# Side-chain swaps in a nanobody against an anti-sigma factor antagonist

The nanobody covers an arginine-rich surface on an anti-sigma factor antagonist from Thermoleophilia, a patch that spans helices, strands and loops and also includes acidic side chains. All structures and binding effects described here are computed estimates that only experiments could confirm.

Target sequence: MRRLRRRRGSLGSVTILEFETREQADRACVALRGELDLSTAEKVERELHRIEKTGTKLVVLDLSALTFLDSTGLRLIVGADQRARRSDRRLAVVRGPATIQRVFTITKLDERLEMVDSAGQV

Starting nanobody: DVQLQASGGGSVQAGGSLRLSCVASQNISNFYLLGWYRQVPGSQRERVALIFGNSIDYAGSVEGRFTISRDNAKNSIYLQMNNLKPEDSAVYYCRALGDRSYWGQGTQVTVSS

The predicted pose of the binder on its target:
Amino acid sequence: MRRLRRRRGSLGSVTILEFETREQADRACVALRGELDLSTAEKVERELHRIEKTGTKLVVLDLSALTFLDSTGLRLIVGADQRARRSDRRLAVVRGPATIQRVFTITKLDERLEMVDSAGQV
Amino acid sequence: DVQLQASGGGSVQAGGSLRLSCVASQNISNFYLLGWYRQVPGSQRERVALIFGNSIDYAGSVEGRFTISRDNAKNSIYLQMNNLKPEDSAVYYCRALGDRSYWGQGTQVTVSS
């Protein structure tokens, strides 16, 4: 959701994350663009929960257009992975740019998560 | 620590069959995802067949020809490969995904036309 800053004494914030969800009969893909952090994670988490309630067996989380990821965003992804494992759902994560992937490498989450190079490889 | 031992590869002519086996050193019922991947030189590993929960997923290129199965008593997963094609030639790796990913050492499958 974008918000245009106004001049009411302000240093208003703008929305720095957008996402698009594409749903098919056997999968749902959530593609993220921008920064996934404390200020943006809640709306992505709500979208993931909504999708998970539809009964889909495959969720694809596409990070290829992500530009920033912090510990809050990482916890969101770990939470989605945990829910998938408890519900016999598959979670596949499309790799982000190199700077994003370093977060997964340092934490060794790239060993735990099913990571792919594109949505077509799922 | 989990050890995976893959076997059953070999050389066959197109149209032939092979059965791959992968034996784990621990109880395979503890893993979230079990499966087979394959890799040709110069390419990334690609998914072939997965078991997760009560579900099985096949790559489109092998659906109808390959069958993944498991035997919990033998701590083993299998890949029955029928109607093999030259395009199926690769090193096949088994995977057990739990708290982290464990991989077998690979077994070579070579299909000649």

Residues are numbered sequentially along each chain, not by an antibody scheme. In the starting model, the binder's CDR1 meets target Arg85 and Arg89, CDR2 lies against Arg89 and Arg90, and CDR3 reaches Arg85, Glu111 and Arg112. In the binder's framework, Gln44 hydrogen-bonds to target Asp117, and Arg47 to the backbone of target Val122.

## Round 1: Y32W

Here's the takeaway for Y32W: predicted binding holds about steady. In CDR1, the binder's Tyr32 rests against target Arg85 and hydrogen-bonds to the backbone of Arg89. Tryptophan gives up that bond but lies against Arg85, Asp88 and Arg89, so its broader ring may make up the difference. Tyr32 stays.

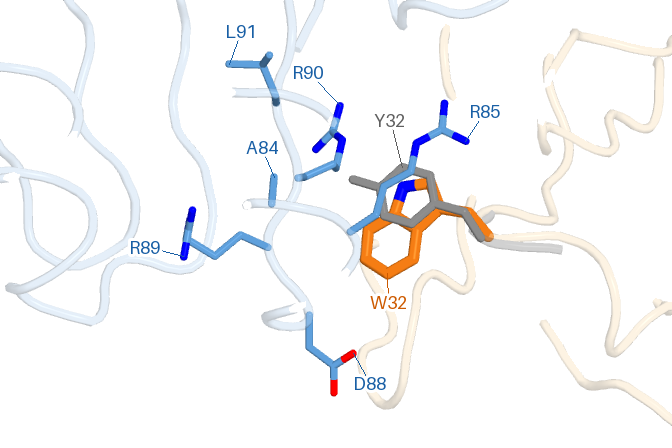
Y32W, with the old side chain in gray, the new one in orange and target residues, including Arg85, Asp88 and Arg89, in blue. Each close-up shows one of several predicted models, with close polar atoms joined by dashes; the text counts only contacts that most of the models share.

## Round 2: L33G

Relative to the best design so far, L33G makes the predicted interaction far weaker. Leu33 in CDR1 only grazes target Glu114, yet with glycine the complex cannot be modelled reliably. So slight a contact does not explain the loss; the leucine may help hold the loop in shape.

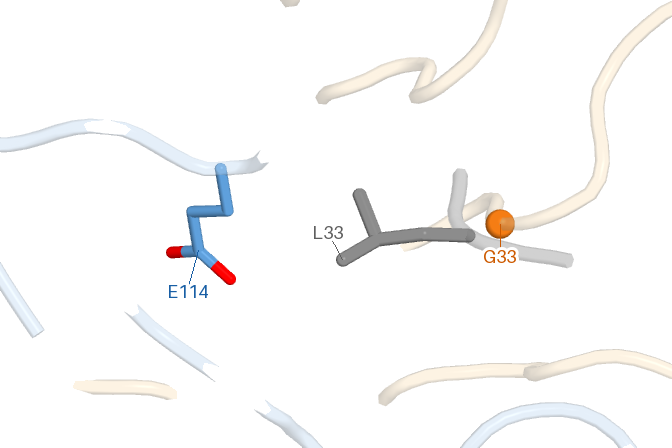
L33G beside target Glu114.

## Round 3: Y32R

Binding is computed for Y32R, and the swap hurts it badly. Tyrosine offers a ring to target Arg85 and a hydrogen bond to the Arg89 backbone, whereas the arginine variant has no dependable placement. Losing the ring and bringing a positive charge among the target's arginines probably both count against it.

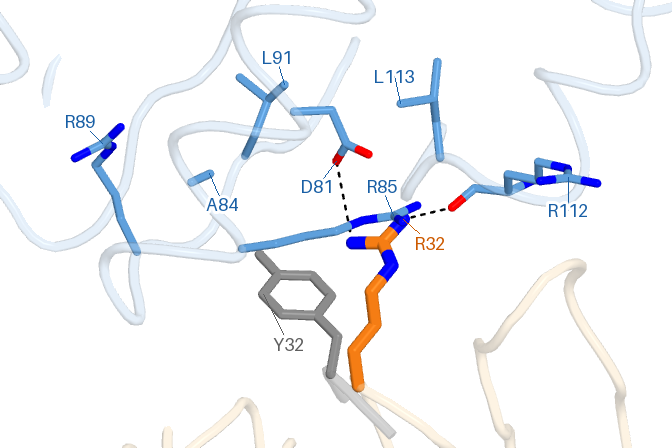
Y32R among target residues including Arg85, Arg89 and Arg112.

## Round 4: G98D

For the G98D variant, expected affinity falls relative to the best design so far. Gly98 in CDR3 hydrogen-bonds through its backbone to target Arg85, and with aspartate the binding geometry becomes uncertain. An acid near an arginine looks attractive, but this close approach may depend on glycine's small size or backbone freedom.

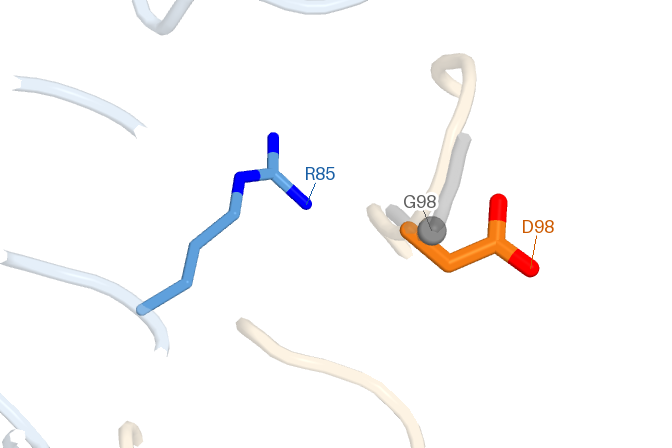
G98D beside target Arg85.

## Round 5: F52Y

The F52Y variant is predicted to be a better binder than the best design so far. Both rings at this CDR2 position lie against target Arg89 and Arg90, so the contacts do not explain the gain. Tyrosine's hydroxyl may simply suit the polar surroundings better. F52Y is carried forward.

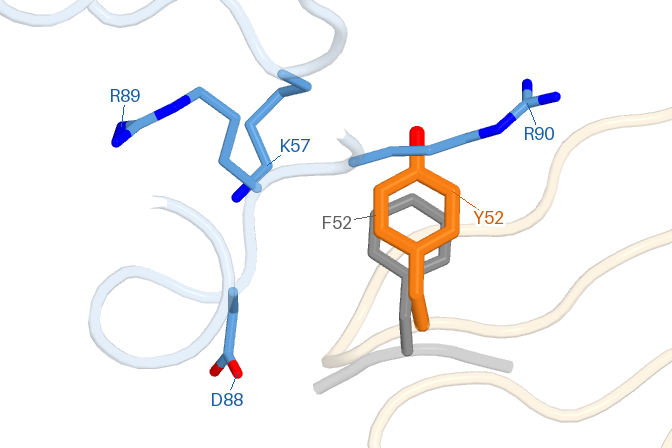
F52Y with target Lys57, Asp88, Arg89 and Arg90.

## Round 6: L97Y

The takeaway for L97Y is that modelled binding deteriorates sharply. Leu97 in CDR3 sits against target Arg112, while the tyrosine variant yields no convincing complex. The hydrocarbon stem of an arginine is a reasonable partner for leucine, and a longer, rigid ring may not fit the same space.

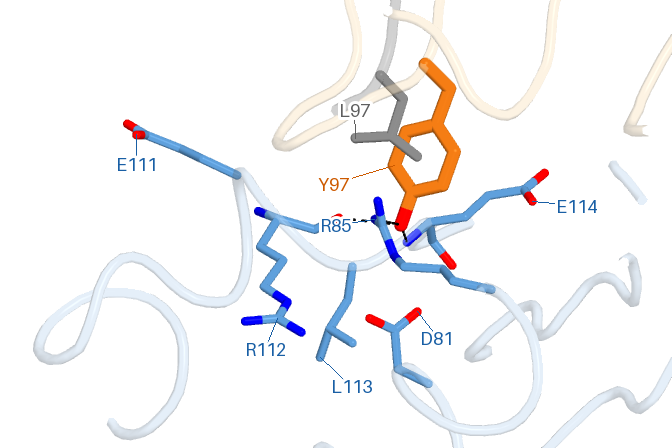
L97Y with target residues including Arg85, Glu111 and Arg112.

## Round 7: R100L

Compared with the best design so far, R100L makes the computed interaction much weaker. Arg100 in CDR3 brushes target Glu111 and Arg112, and leucine keeps only a faint contact with Glu111. Elsewhere, binder Gln44 loses its hydrogen bond to target Asp117. Removing the positive charge near Glu111 may shift how the whole nanobody sits.

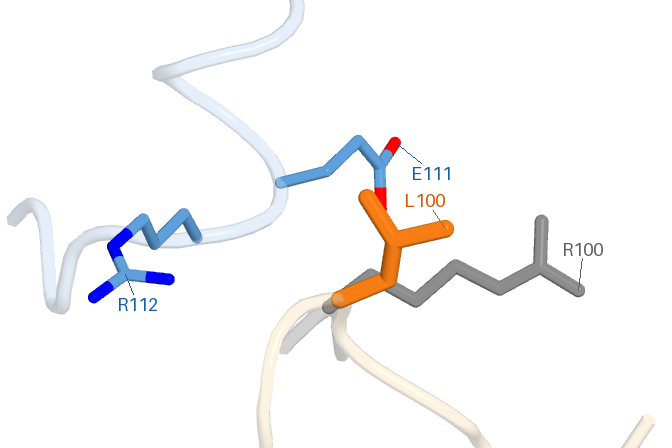
R100L beside target Glu111 and Arg112.

## Round 8: D99G

When binding is modelled for D99G, the swap hurts it. Asp99 in CDR3 forms a salt bridge with target Arg112, whereas glycine only skims Arg85 and Arg112. Binder Arg100 gains a salt bridge to target Glu111, which apparently does not make up for the missing acid or a more flexible loop.

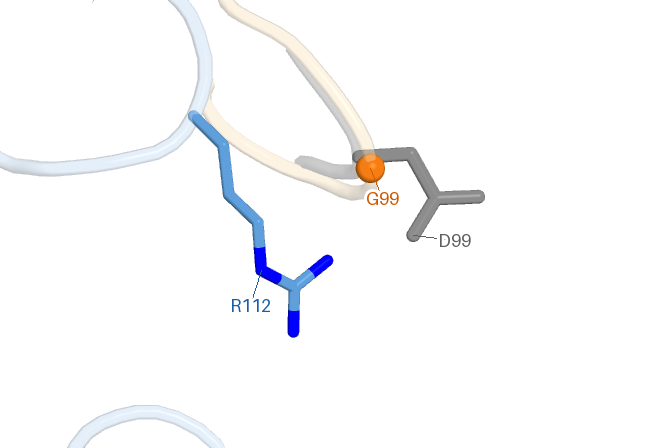
D99G beside target Arg112.

## Round 9: D99R

For D99R, predicted affinity falls far below that of the best design so far. The salt bridge to target Arg112 gives way to a marginal contact between like charges. Repulsion would explain why reversing the charge costs more than removing it. Asp99 stays.

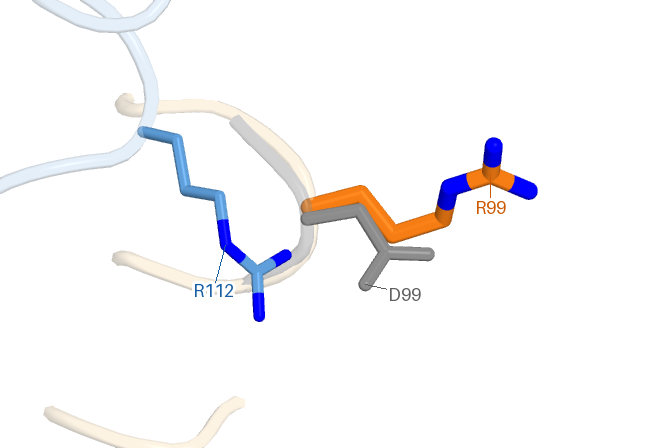
D99R beside target Arg112.

## Round 10: L97M

The L97M variant is expected to be a worse binder than the best design so far. Leucine's packing against target Arg112 is replaced by light contact with Arg85 and Arg112, although binder Arg100 gains a salt bridge to target Glu111. Methionine is also hydrophobic, so this and the tyrosine result suggest that leucine's compact, branched shape matters.

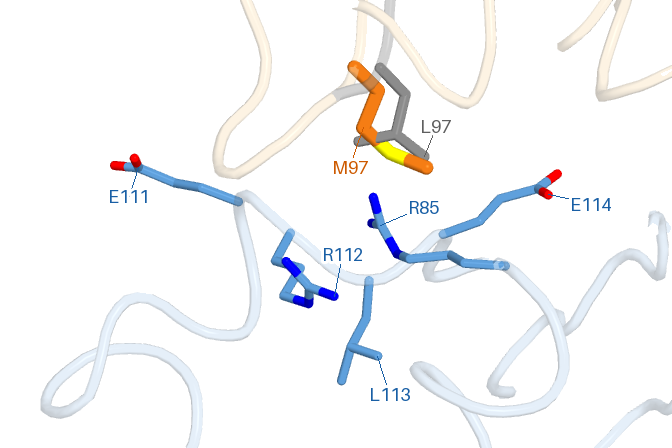
L97M with target residues including Arg85, Glu111 and Arg112.

## Round 11: Y52R

Here's the takeaway for Y52R: computed binding deteriorates severely. Tyr52 lies against target Arg89 and Arg90, and with arginine in its place no trustworthy arrangement emerges. An aromatic ring can interact favorably with these cations, while another cation is likely to repel them.

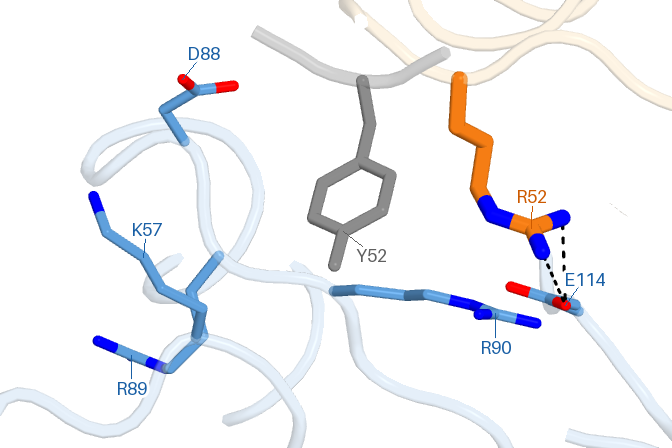
Y52R with target residues including Lys57, Arg89 and Arg90.

## Round 12: L50A

Against the best design so far, L50A makes the modelled interaction far weaker. Leu50 in CDR2 presses on target Arg90, and the alanine variant cannot be placed with confidence. A methyl group is probably too short to support that arginine, which also meets binder Tyr52.

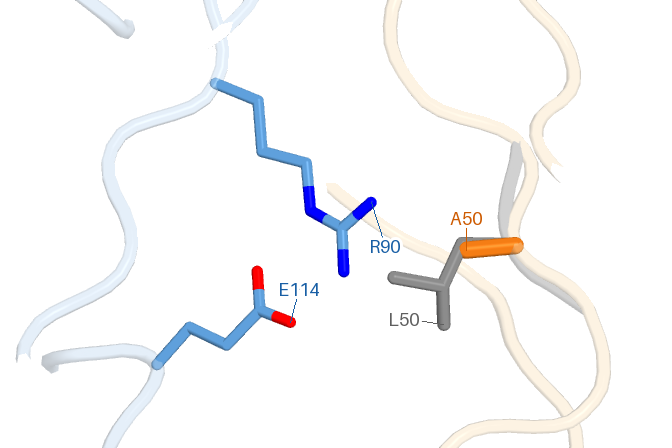
L50A with target Arg90 and Glu114.

## Round 13: L33I

Binding is computed for L33I, and the swap helps it. Leucine grazes target Glu114, while isoleucine lightly touches both Arg90 and Glu114, and binder Arg100 now settles against target Glu111. Taken with the glycine result, this suggests an indirect role, in which a branched hydrophobic side chain positions the neighboring loops. L33I is carried forward alongside F52Y.

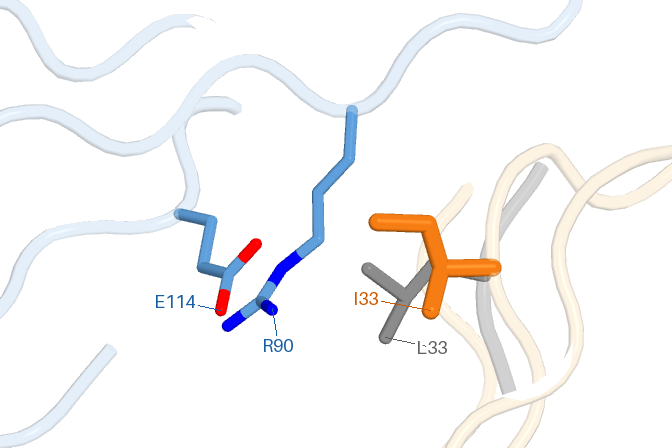
L33I with target Arg90 and Glu114.

## Round 14: Y32D

For Y32D, expected affinity falls steeply from that of the best design so far. By now Tyr32 lies against target Arg85 and Arg89 and hydrogen-bonds to the backbones of Arg89 and Leu91. Aspartate leaves the complex poorly defined. A complementary charge apparently cannot replace the ring's surface and reach.

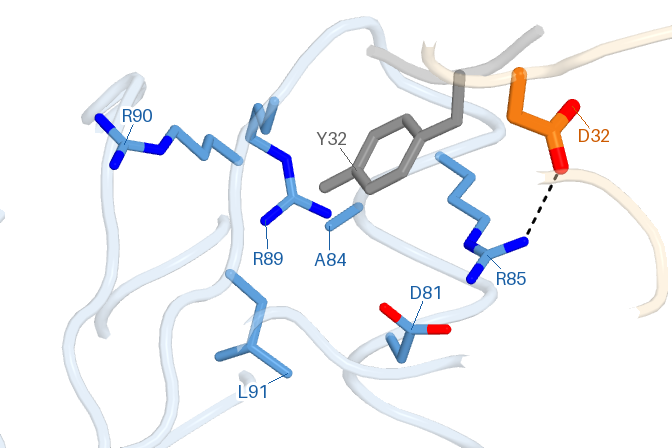
Y32D with target residues including Arg85, Arg89 and Leu91.

## Round 15: G53E

The G53E variant is predicted to be a far worse binder than the best design so far. Gly53 in CDR2 just reaches target Asp88, and glutamate gives no reliable bound structure. It may crowd the site, repel Asp88 or disturb a turn that needs glycine.

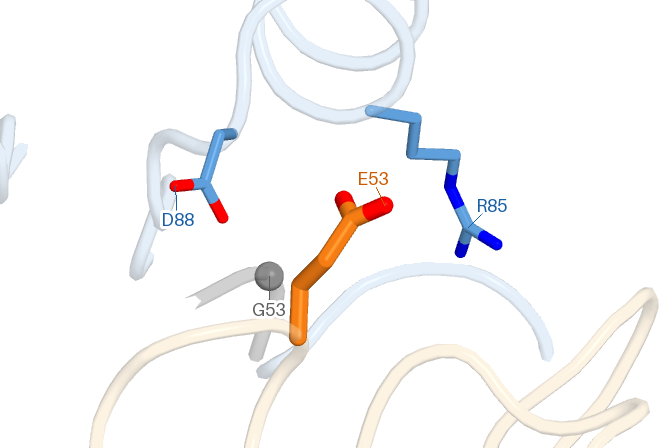
G53E with target Arg85 and Asp88.

## Round 16: Y32Q

The takeaway for Y32Q is that predicted binding deteriorates greatly. Glutamine could in principle hydrogen-bond to the target backbone at Arg89 or Leu91, as tyrosine does, but the variant finds no credible fit. Of the replacements tried here, only tryptophan is tolerated, which points to the aromatic ring as the key feature.

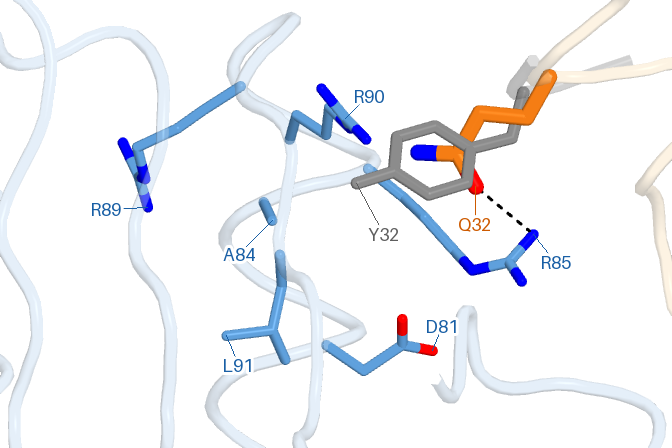
Y32Q with target residues including Arg85, Arg89 and Leu91.

## Round 17: R95K/D99E

Relative to the best design so far, R95K/D99E makes the predicted interaction stronger. In CDR3, Arg95 brushes target Leu113 and Glu114, and lysine brushes only Glu114. Asp99 at this stage merely skims target Arg85 and Arg112, without its earlier salt bridge; glutamate keeps the negative charge and adds a light touch on Glu111. Binder Tyr52 also gains contact with target Lys57.

These conservative swaps may let the nanobody seat a little differently, but neither is tested alone, so neither can take the credit. Both are carried forward.

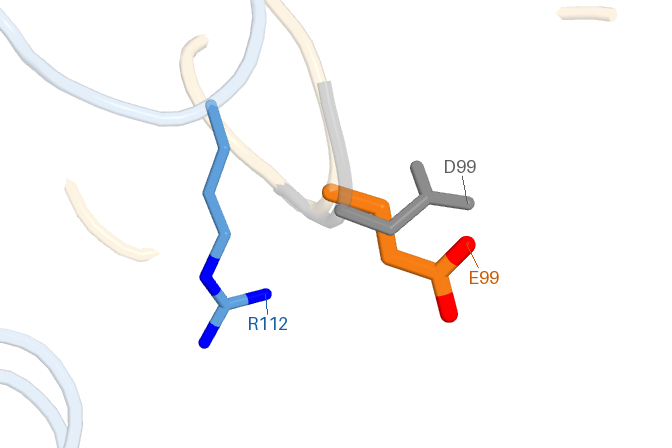
The D99E swap beside target Arg112.

## Round 18: Y52T

When binding is modelled for Y52T, the swap hurts it. Tyrosine rests against target Lys57, Arg89 and Arg90, while threonine keeps the arginines and trades Lys57 for Asp88. A hydroxyl on a short side chain seems a poor substitute for one on an aromatic ring. Tyr52 stays.

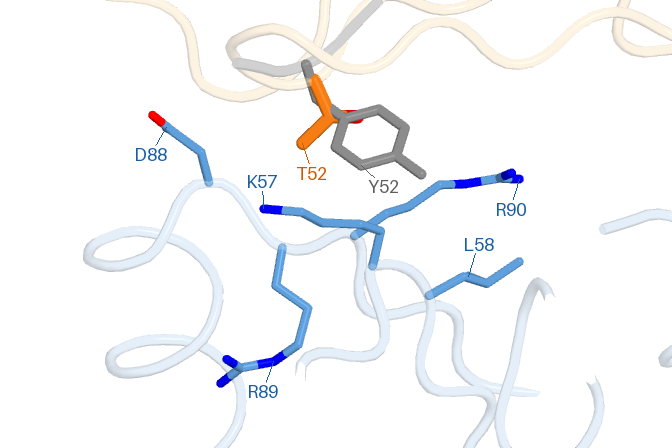
Y52T with target residues including Lys57, Asp88, Arg89 and Arg90.

## The design with L33I/F52Y/R95K/D99E

The best design overall carries L33I/F52Y/R95K/D99E. It is predicted to bind far better than the starting nanobody, and its interface is modelled with confidence.

Final sequence: DVQLQASGGGSVQAGGSLRLSCVASQNISNFYILGWYRQVPGSQRERVALIYGNSIDYAGSVEGRFTISRDNAKNSIYLQMNNLKPEDSAVYYCKALGERSYWGQGTQVTVSS

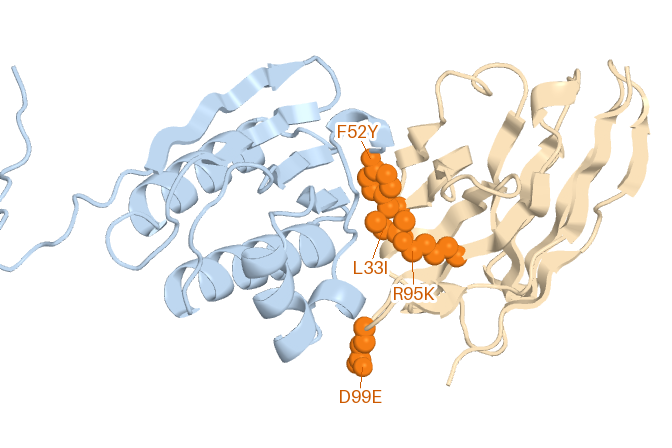
The whole final complex, with the target in pale blue, the binder in pale orange and the side chains that differ from the start as orange spheres.

## What this target wants from a binder

The predictions favor aromatic and aliphatic side chains laid against the target's arginines. Binder position 32 calls for a large aromatic ring: tyrosine covers target Ala84, Arg85 and Arg89 and hydrogen-bonds to the backbones of Arg89 and Leu91. Tyrosine is also the best residue tried at binder position 52, against target Lys57, Arg89 and Arg90, with binder Leu50 supporting Arg90.

Elsewhere on the binder, the models prefer isoleucine at 33, leucine at 97, glycine at 53 and 98, and arginine at 100, beside target Glu111. Position 99 does best with an acid, and the favored combination is Glu99 with Lys95.

Other polar contacts in the final model are untested by swaps. Binder Asp57 forms a salt bridge with target Arg90, binder Gln44 hydrogen-bonds to target Asp117 and Gln121, and binder Ser101 pairs backbone to backbone with target Glu111. Binder Arg47 bonds to the backbone of target Val122, although it sits near the like charges of target Arg27 and Arg90.

The predictions argue against arginine at binder positions 32, 52 and 99, against cutting back the side chains at 33 and 50, and against tyrosine or methionine at 97. They also caution against adding acids just because the surface is basic, since new acids at 32, 53 and 98 all lower predicted binding. Every computed gain comes from conservative swaps that keep a side chain's character and adjust its shape.